Designing an antibody Fv against an HPt domain

A surface that mixes hydrocarbon with charge poses a chemical problem. Its leucine and methionine side chains are best buried, but covering them also strips water from nearby lysine, arginine and carboxylate groups, which then need new polar partners. The largely helical site considered here, on an HPt domain-containing protein from Bermanella, is such a surface. The binder is an antibody Fv.

Target: MSDWPSQLPGLDINQALTQLGGKKNLYLRLMGMFMDGHAQDAEHIRAAANNQDWTSVYEINHALKGVTGNIAATDLYQLCVALDAKLKQENHDVAEELDQMPGAMAQLLESVETVKNLPAE

Starting Fv: VH: EVKLEESGGGLVQAGGSMKLSCVASGFNLNFYWINWVRQSPEKGLEWVAEIKTKSVNYATHYAESVKGRFSISRDDSRSTVYLQMNNLRAEDTGIYYCTRSEWENFELTDYWGQGTSVTVSS VL: DIVLTQSPASLAVSPGQRATISCRPSESINEYSLNILNWFQQKPGQPPKLLIYATDFLASGVPARFTGSGSGTDFSLNIHPMEEDDIAMYFCQQDSETSWTFGGGTKLEIK

This is the structural model for those sequences.
């Protein structure tokens, strides 16, 4: 029986572990890298959009989409996919996605912190 | 084509200083962590320093053997990473490589430069 | 700091046969550790090249005749069948997010 939950809010742990061959330490490593490099991406995307810097919005979102896919952060991933699709069409009517990202990120960060504190033994 | 080109090596007296450069091309350096690794016949491969991205305030880490003497920095607008080496010792002699880490696709260290040679004479 | 002890220091293997290289960390690398173990190949006059990451995942473009395995304090790199192109130095590496350590290396030659 697994010591880890199969999911947490915004995080499909079972899907991620399946993709990683069951390697929990690799998943913990990916979560650490996510916290180090992407925890502020929702704010950085919004700031770039406010400055009409659509190149930065695209680049930050594209990286975030990849990383959220790798850790199976399903809710935030879907927002990244929707935003990515609009940006590829040069559609800058993205308020819906940008308004939801901070909440999805906050939920994800809480779930990631929960996983990082699971018993190692 | 992804490239990392190290330069700035050469011969230097013990106690001296030297600054190495690592120029990136073919990718956006802004999204990659960069490490310096050195190699000598006596010590093999030895990690030297790491610099992370702007998103984490360019956080740095150093091997104990170089802490306080070496400083890593980056200028993303010039696609370049630097290694300032002060108070050089004979044991700092080696080939210095810069490497990039592509962590977002879980390909840790996926590219190395060709290296630049540093010789510290006594 | 985790010390990585590689053995043997030198190995000669006939083409088509199996080469096995050992890496023994001084501390256990288990499923809850943030440390991961990787393998690098270095051909003469070239920089190192990633072969295997996280114990047994093949890096992009690396042929399936390279395999990694192990856990805890006992890891290995296996090459089967051995080919002349595999003449190189091989290094294991421990990556802890804030520092790296490397094994002493194993020289692999054709017998």
């Amino acid at each position: 029986m697994s010591d880890w939950p199969s999911q947490l809010p915004g995080l499909d742990i079972n899907q991620a572990l399946t993709q990683l061959g069951g390697k929990k330490n690799l998943y913990l490593r990916l979560m650490g890298m996510f916290m180090d490099g992407h925890a502020q991406d929702a704010e950085h995307i919004r700031a770039a959009a406010n400055n009409q810097d659509w190149t930065s919005v695209y680049e930050i979102n594209h990286a975030l989409k990849g990383v959220t896919g790798n850790i199976a952060a399903t809710d935030l991933y879907q927002l990244c996919v929707a935003l990515d699709a609009k940006l590829k069409q040069e559609n800058h009517d993205v308020a819906e996605e940008l308004d939801q990202m901070p909440g999805a990120m906050a939920q994800l960060l809480e779930s990631v912190e929960t996983v990082k504190n699971l018993p190692a033994e | 084509e992804v490239k990392l080109e190290e330069s700035g090596g050469g011969l230097v007296q013990a106690g001296g200083s030297m600054k190495l450069s690592c120029v990136a091309s073919g990718f956006n350096l802004n999204f990659y962590w960069i490490n310096w690794v050195r190699q000598s016949p006596e010590k093999g491969l030895e990690w030297v320093a790491e610099i992370k991205t702007k998103s984490v305030n360019y956080a740095t880490h150093y091997a104990e053997s170089v802490k306080g003497r070496f400083s890593i920095s980056r200028d993303d607008s010039r696609s370049t990473v630097y290694l300032q080496m002060n108070n050089l010792r004979a044991e700092d002699t080696g080939i210095y490589y810069c490497t990039r880490s592509e962590w977002e696709n879980f390909e840790l260290t996926d590219y190395w430069g060709q290296g630049t040679s540093v010789t510290v004479s006594s | 700091d985790i010390v990585l002890t590689q053995s043997p220091a030198s190995l000669a293997v006939s083409p088509g046969q199996r080469a096995t290289i050992s890496c023994r960390p001084s501390e256990s690398i288990n499923e809850y550790s943030l440390n991961i173990l990787n393998w690098f190949q270095q051909k003469p006059g070239q920089p190192p090249k990633l072969l295997i990451y996280a114990t047994d995942f093949l890096a992009s473009g690396v042929p399936a005749r390279f395999t990694g395995s192990g856990s805890g304090t006992d890891f290995s790199l296996n090459i089967h069948p051995m080919e002349e192109d595999d003449i190189a130095m091989y290094f294991c590496q421990q990556d802890s997010e804030t520092s790296w350590t490397f094994g002493g290396g194993t020289k692999l030659e054709i017998k």

All structures and effects on binding described here are computed rather than measured, and they may be mistaken. Numbering runs sequentially along each chain, not by an antibody convention. Binder residues carry the label VH or VL, and unlabelled residues belong to the target.

In the starting model, VH W103 lies against M33 and H38, VH F106 against L30, and VL F57 against L20, K23 and L26. Salt bridges join VH K52 to D36, VL D56 to K23, and VL D95 to R29. Each variant is made from the current lead, initially this starting design, and is compared with it.

Variant 1. The swap VH V56N replaces a valine in CDR-H2 that rests against D36. It is computed to be favorable. The asparagine donates a hydrogen bond to D36, and elsewhere VL Y32 gains contact with E121. Valine offers a carboxylate only hydrocarbon, whereas an amide of similar size can replace some of the water that binding displaces, which probably explains the gain. This variant becomes the current lead.

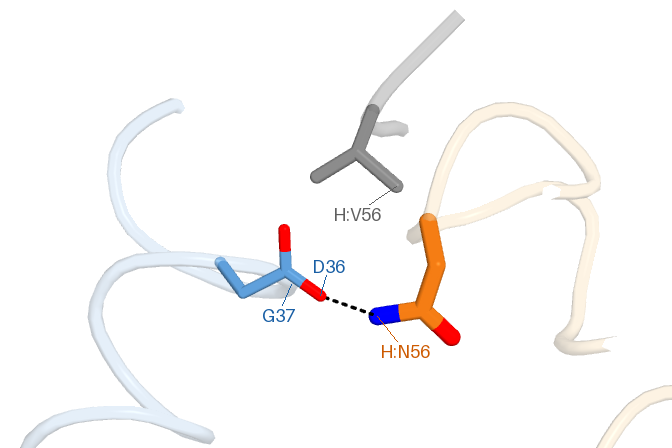
VH V56N beside target D36 and G37, with the old side chain gray, the new one orange and target residues blue. Throughout, dashed lines are the polar contacts of just the one model drawn; some don't hold up in repeat predictions, and the text doesn't count them.

Variant 2. VL T55, in CDR-L2, only grazes K23, and VL T55V exchanges its hydroxyl for a methyl group. The swap is predicted to be harmless. Valine makes no lasting contact with the target, so the hydroxyl seems to contribute little. With nothing gained, the current lead stands.

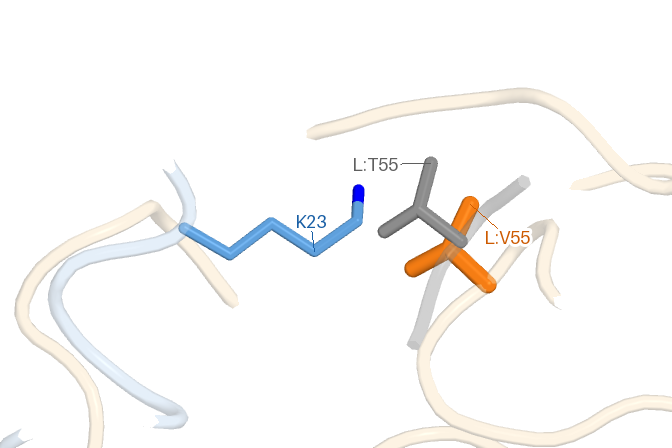
VL T55V near target K23.

Variant 3. VL S33D and VL L34G alter neighbors in CDR-L1. The serine has a backbone hydrogen bond with N25, while the leucine lies against L28 and R29 and has a backbone hydrogen bond with R29. The modelled interface deteriorates, and the pair is dropped. The aspartate just brushes L28, and the glycine only skims N25, L28 and R29. VH W103 trades H38 for L30, and VH F106 reaches N70. A looser CDR-L1 may be responsible, but the effects of the swaps cannot be separated.

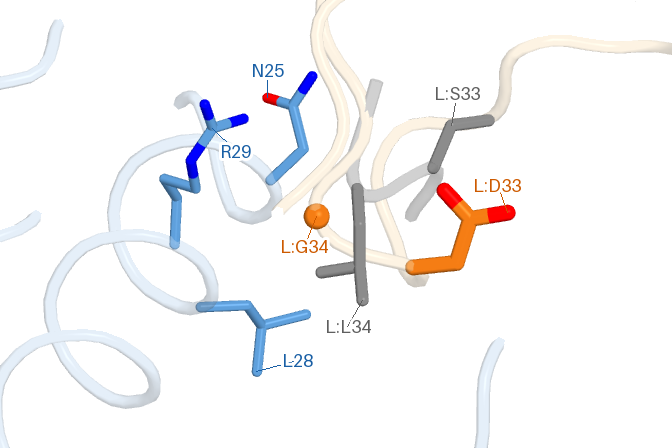
VL L34G and VL S33D with target N25, L28 and R29.

Variant 4. VL T55P puts proline in place of the threonine at the fringe of K23. The outcome is computed to be neutral, and the current lead is kept. Proline touches K23 just as lightly. VH N56 gains a hydrogen bond to the D36 backbone, while VL E31 loses a salt bridge with K24. Since both valine and proline are tolerated, the target appears to ask little of this position.

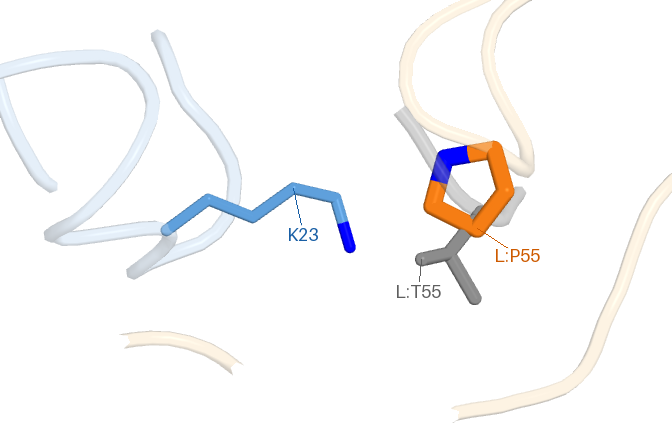
VL T55P near target K23.

Variant 5. VH S55G removes a CDR-H2 side chain in faint contact with D36 and G37, and VL S33F replaces the serine that has a backbone hydrogen bond with N25. Together they are predicted to be very harmful and are discarded. The Fv can no longer be placed reliably on the target, so new contacts cannot be read. Glycine may make one loop too flexible, or the phenyl ring may crowd the other. Both this variant and variant 3 change VL S33, which raises suspicion without settling the cause.

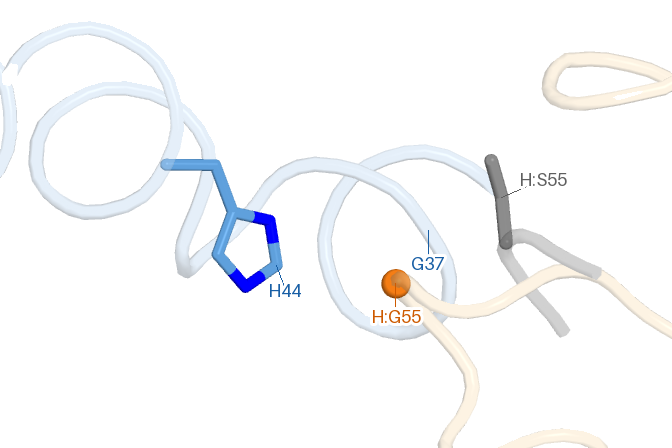
VH S55G with target G37 and H44.

Variant 6. VL E31S replaces a CDR-L1 glutamate that forms a salt bridge with K24 and a main-chain hydrogen bond with N25. It comes with VL S96L, at a CDR-L3 serine that lightly touches R29. The combination is computed to be strongly unfavorable and is not kept. No dependable binding geometry emerges. The lost charge could matter, as could a bulky nonpolar group beside the arginine.

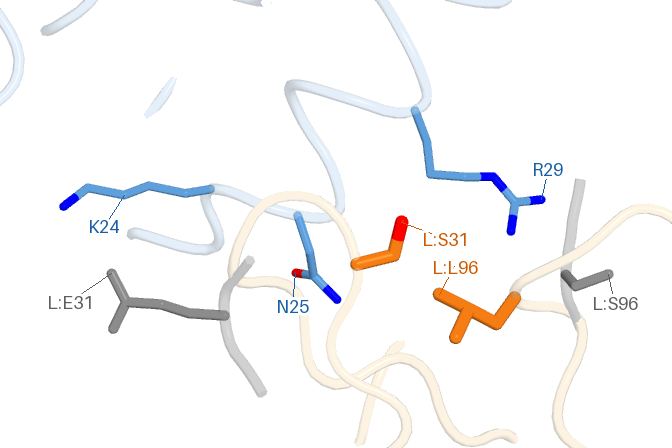
VL E31S and VL S96L, laid onto the earlier design's pose, with target K24, N25 and R29.

Variant 7. VL D56E lengthens the CDR-L2 aspartate paired with K23. VL D95N neutralizes the CDR-L3 aspartate that holds R29 through a salt bridge and a backbone hydrogen bond. The modelled interface deteriorates sharply, leaving the position of the Fv uncertain and the current lead unchanged. These swaps look conservative, but a salt bridge depends on both reach and charge. Disturbing either pairing, or both, could account for the result.

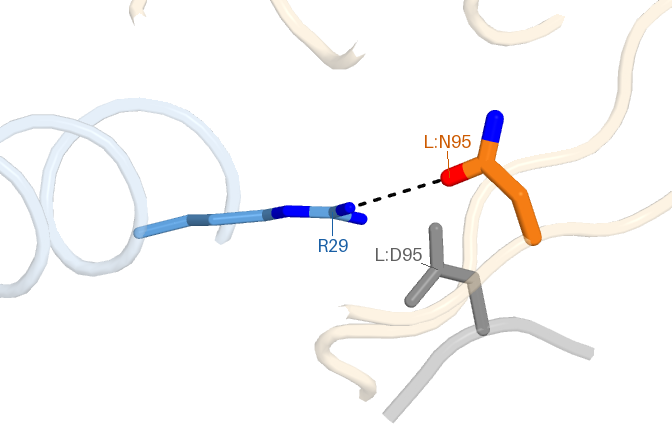
VL D95N beside target R29.

Variant 8. VL L37Y enlarges a CDR-L1 residue that has no persistent target contact, and VL T55V again replaces the threonine near K23. This pair is predicted to be helpful. Neither new side chain settles against the target, but VL Y32 shifts from A120 and E121 to L28 and P119. Because VL T55V alone is neutral on the same background, the tyrosine is the likelier cause, by itself or together with the valine. It may adjust how the loop is supported. Both swaps pass into the current lead.

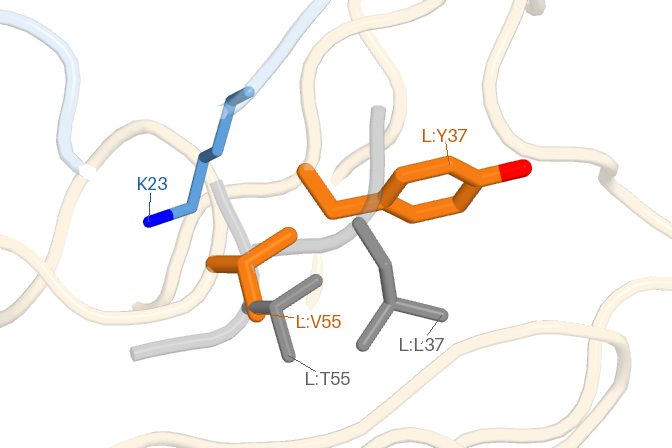
VL T55V and VL L37Y, with target K23.

Variant 9. VL I36, in CDR-L1, lies against R29, and VL I36G removes its side chain. The effect is computed to be severely unfavorable, with no trustworthy placement of the Fv. Here a single swap is responsible. Arginine has a hydrocarbon stem as well as a charged tip, and isoleucine probably supports that stem while stiffening its own loop. Glycine can do neither, and the isoleucine stays.

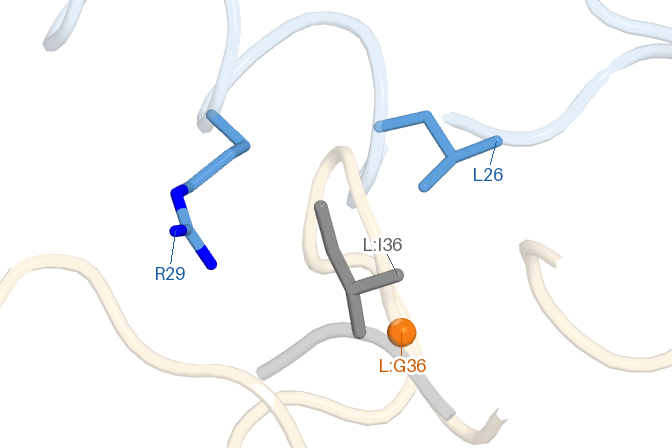
VL I36G, laid onto the earlier design's pose, with target L26 and R29.

Variant 10. VL Y32W enlarges a CDR-L1 ring that touches W4, K24, L28 and P119. VL F57T removes a CDR-L2 ring that covers L20 and L26. The pair is predicted to be harmful and is set aside. Tryptophan meets L28, L118 and P119, threonine forms a hydrogen bond with K23, and VL S33 loses its backbone bond with N25. The new polar contact may be poor compensation for uncovering the leucines, although this variant alone cannot assign the loss.

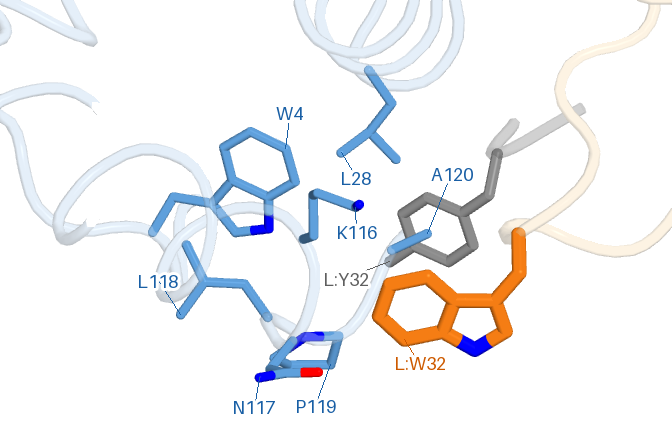
VL Y32W with target W4, L28 and the stretch from K116 to A120.

Variant 11. VH S101L places leucine at a CDR-H3 position where serine has no regular contact with the target. The modelled interface improves greatly. The leucine also stays clear of the target, yet contacts change around it. VH N30 gains a hydrogen bond to E59, VH F31 reaches H62, and the salt bridge from VH K52 to D36, absent in the preceding lead, returns. VH W103 leaves G37 and H38, and VH F106 leaves L26. The effect appears indirect, perhaps through packing within the Fv that repositions the VH loops. This variant becomes the current lead.

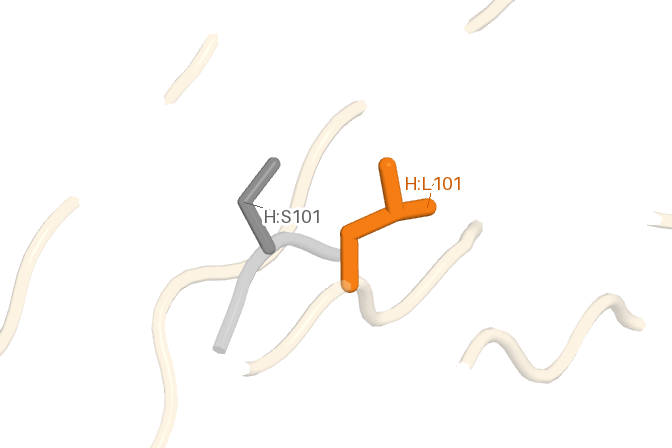
VH S101L, with no target residue close enough to be drawn.

Variant 12. VH F31S removes the CDR-H1 ring lying across E59, H62 and A63, while VL D56L replaces the acidic partner of K23. The result is computed to be highly unfavorable, and the current lead is retained. The complex has no credible arrangement from which to read contacts. Either a lost aromatic surface or a lysine left facing hydrocarbon is a plausible cause. As in variant 7, VL D56 is not tested alone.

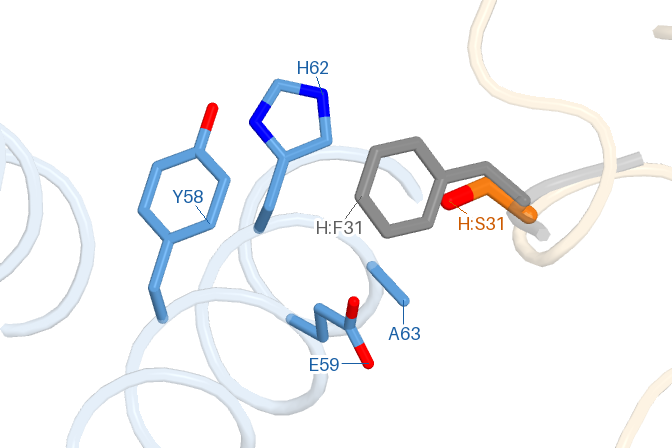
VH F31S, laid onto the earlier design's pose, with target Y58, E59, H62 and A63.

Variant 13. VL Y32W now appears by itself, at a tyrosine that in the current lead rests on A120. It is predicted to be harmless but brings no advantage, so the tyrosine remains. The larger ring only brushes L118 and A120. This tolerance points toward VL F57T as the costly swap in variant 10, with the caution that the background has since changed.

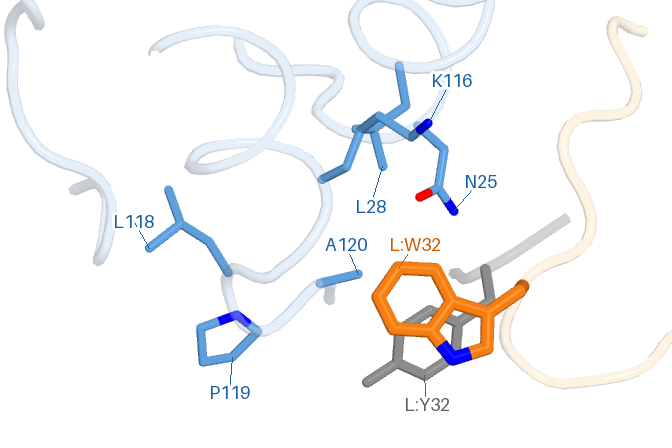
VL Y32W with target N25, L28, K116, L118, P119 and A120.

Variant 14. VL L34D introduces a carboxylate in place of the leucine that contacts L28 and R29 and has a backbone hydrogen bond with R29. The modelled interface is about as good as before, and the swap is not adopted. Aspartate makes only glancing contact with N25 and R29, with no salt bridge. The leucine's packing thus seems dispensable here, and the loss in variant 3 may owe more to glycine's flexibility or to VL S33D.

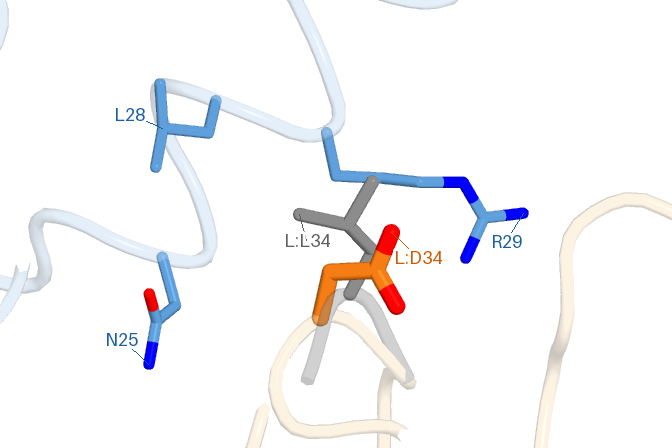
VL L34D with target N25, L28 and R29.

Variant 15. VL E31H replaces a glutamate that now has a backbone hydrogen bond with N25 and touches E121. Predicted binding is essentially unchanged, as is the current lead. Histidine holds no consistent contact with the target, which suggests that the glutamate's contacts are worth little in this background.

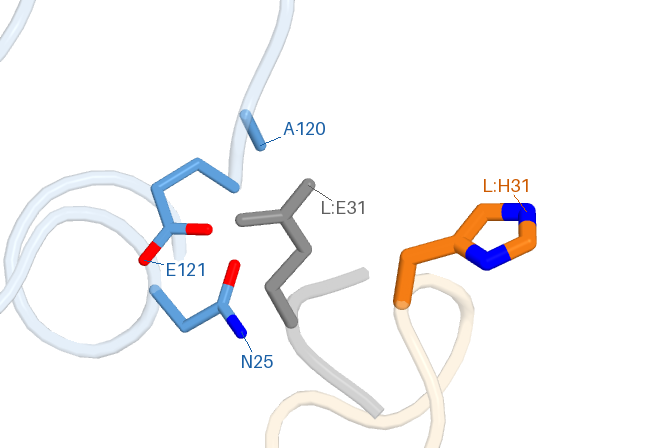
VL E31H near target N25, A120 and E121.

Variant 16. VL N30H changes a CDR-L1 residue that does not engage the target, and VL E31T replaces the same glutamate beside N25 and E121. This pair is computed to be neither favorable nor unfavorable and is not carried forward. Neither new residue stays in touch with the target. Tolerance of histidine and threonine at VL position 31 makes VL S96L the stronger suspect in variant 6, although the glutamate in that earlier lead still paired with K24.

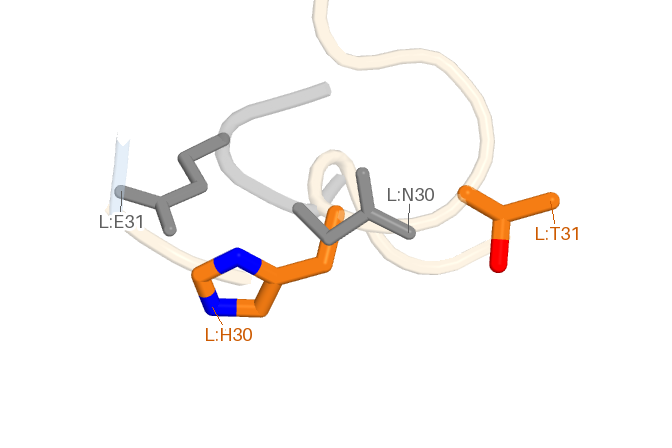
VL E31T and VL N30H, with the old binder laid onto the new pose and no target residue close enough to be drawn.

Variant 17. VH S55Y puts a large ring where serine skims G37 and H38. The swap is predicted to be harmless, without displacing the current lead. Tyrosine lies against H44 and I60, VH F31 trades H62 for I60, and VH N28 takes over the hydrogen bond to E59 from VH N30. VH N56 also gains a bond to the D36 backbone. Gains and losses apparently balance, so added contact need not mean a better design.

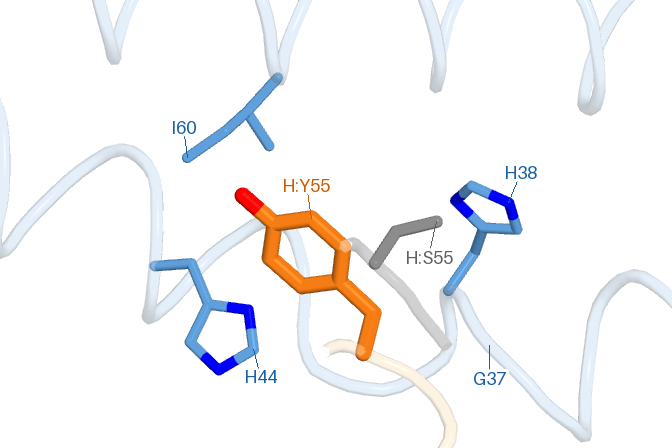
VH S55Y with target G37, H38, H44 and I60.

The best design is variant 11, which carries VH V56N, VH S101L, VL L37Y and VL T55V. It is computed to be far more favorable than the starting Fv, and its interface is predicted with confidence.

Final Fv: VH: EVKLEESGGGLVQAGGSMKLSCVASGFNLNFYWINWVRQSPEKGLEWVAEIKTKSNNYATHYAESVKGRFSISRDDSRSTVYLQMNNLRAEDTGIYYCTRLEWENFELTDYWGQGTSVTVSS VL: DIVLTQSPASLAVSPGQRATISCRPSESINEYSLNIYNWFQQKPGQPPKLLIYAVDFLASGVPARFTGSGSGTDFSLNIHPMEEDDIAMYFCQQDSETSWTFGGGTKLEIK

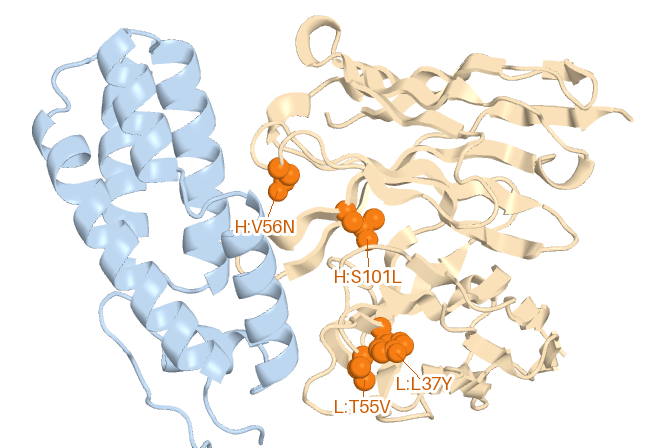
The whole final complex, with the target pale blue, the binder pale orange and side chains that differ from the start as orange spheres.

For this target, the predictions favor aromatic cover over the nonpolar surface. In the final model, VH W103 lies on L26, L30 and M33, and VH W33 also meets M33. VH F106 spans A16, Q19, L20 and N70 to A72, while backbone hydrogen bonds tie CDR-H3 to N70. These roles rest on the model alone, since the residues are never swapped. VL F57 on L20 and K23, and VH F31 on E59, H62 and A63, have some further support from paired swaps.

Around that surface, the predictions favor matched polar partners: aspartate at VL 56 for K23, aspartate at VL 95 for R29, and lysine at VH 52 for D36. Asparagine is preferred to valine at VH 56, although its bond to D36 is not a feature of the final model. R29 also appears to need the branched hydrocarbon of VL I36 beside it. Away from direct contact, leucine at VH 101 gives the largest predicted gain, and tyrosine at VL 37 probably helps.

The predictions argue most clearly against glycine at VL 36. Less certainly, they discourage shrinking VH F31 or VL F57, altering VL D56 or VL D95, and enlarging VL S33 or VL S96. VL positions 30, 31, 32, 34 and 55 and VH position 55 each accept at least one replacement with little computed effect.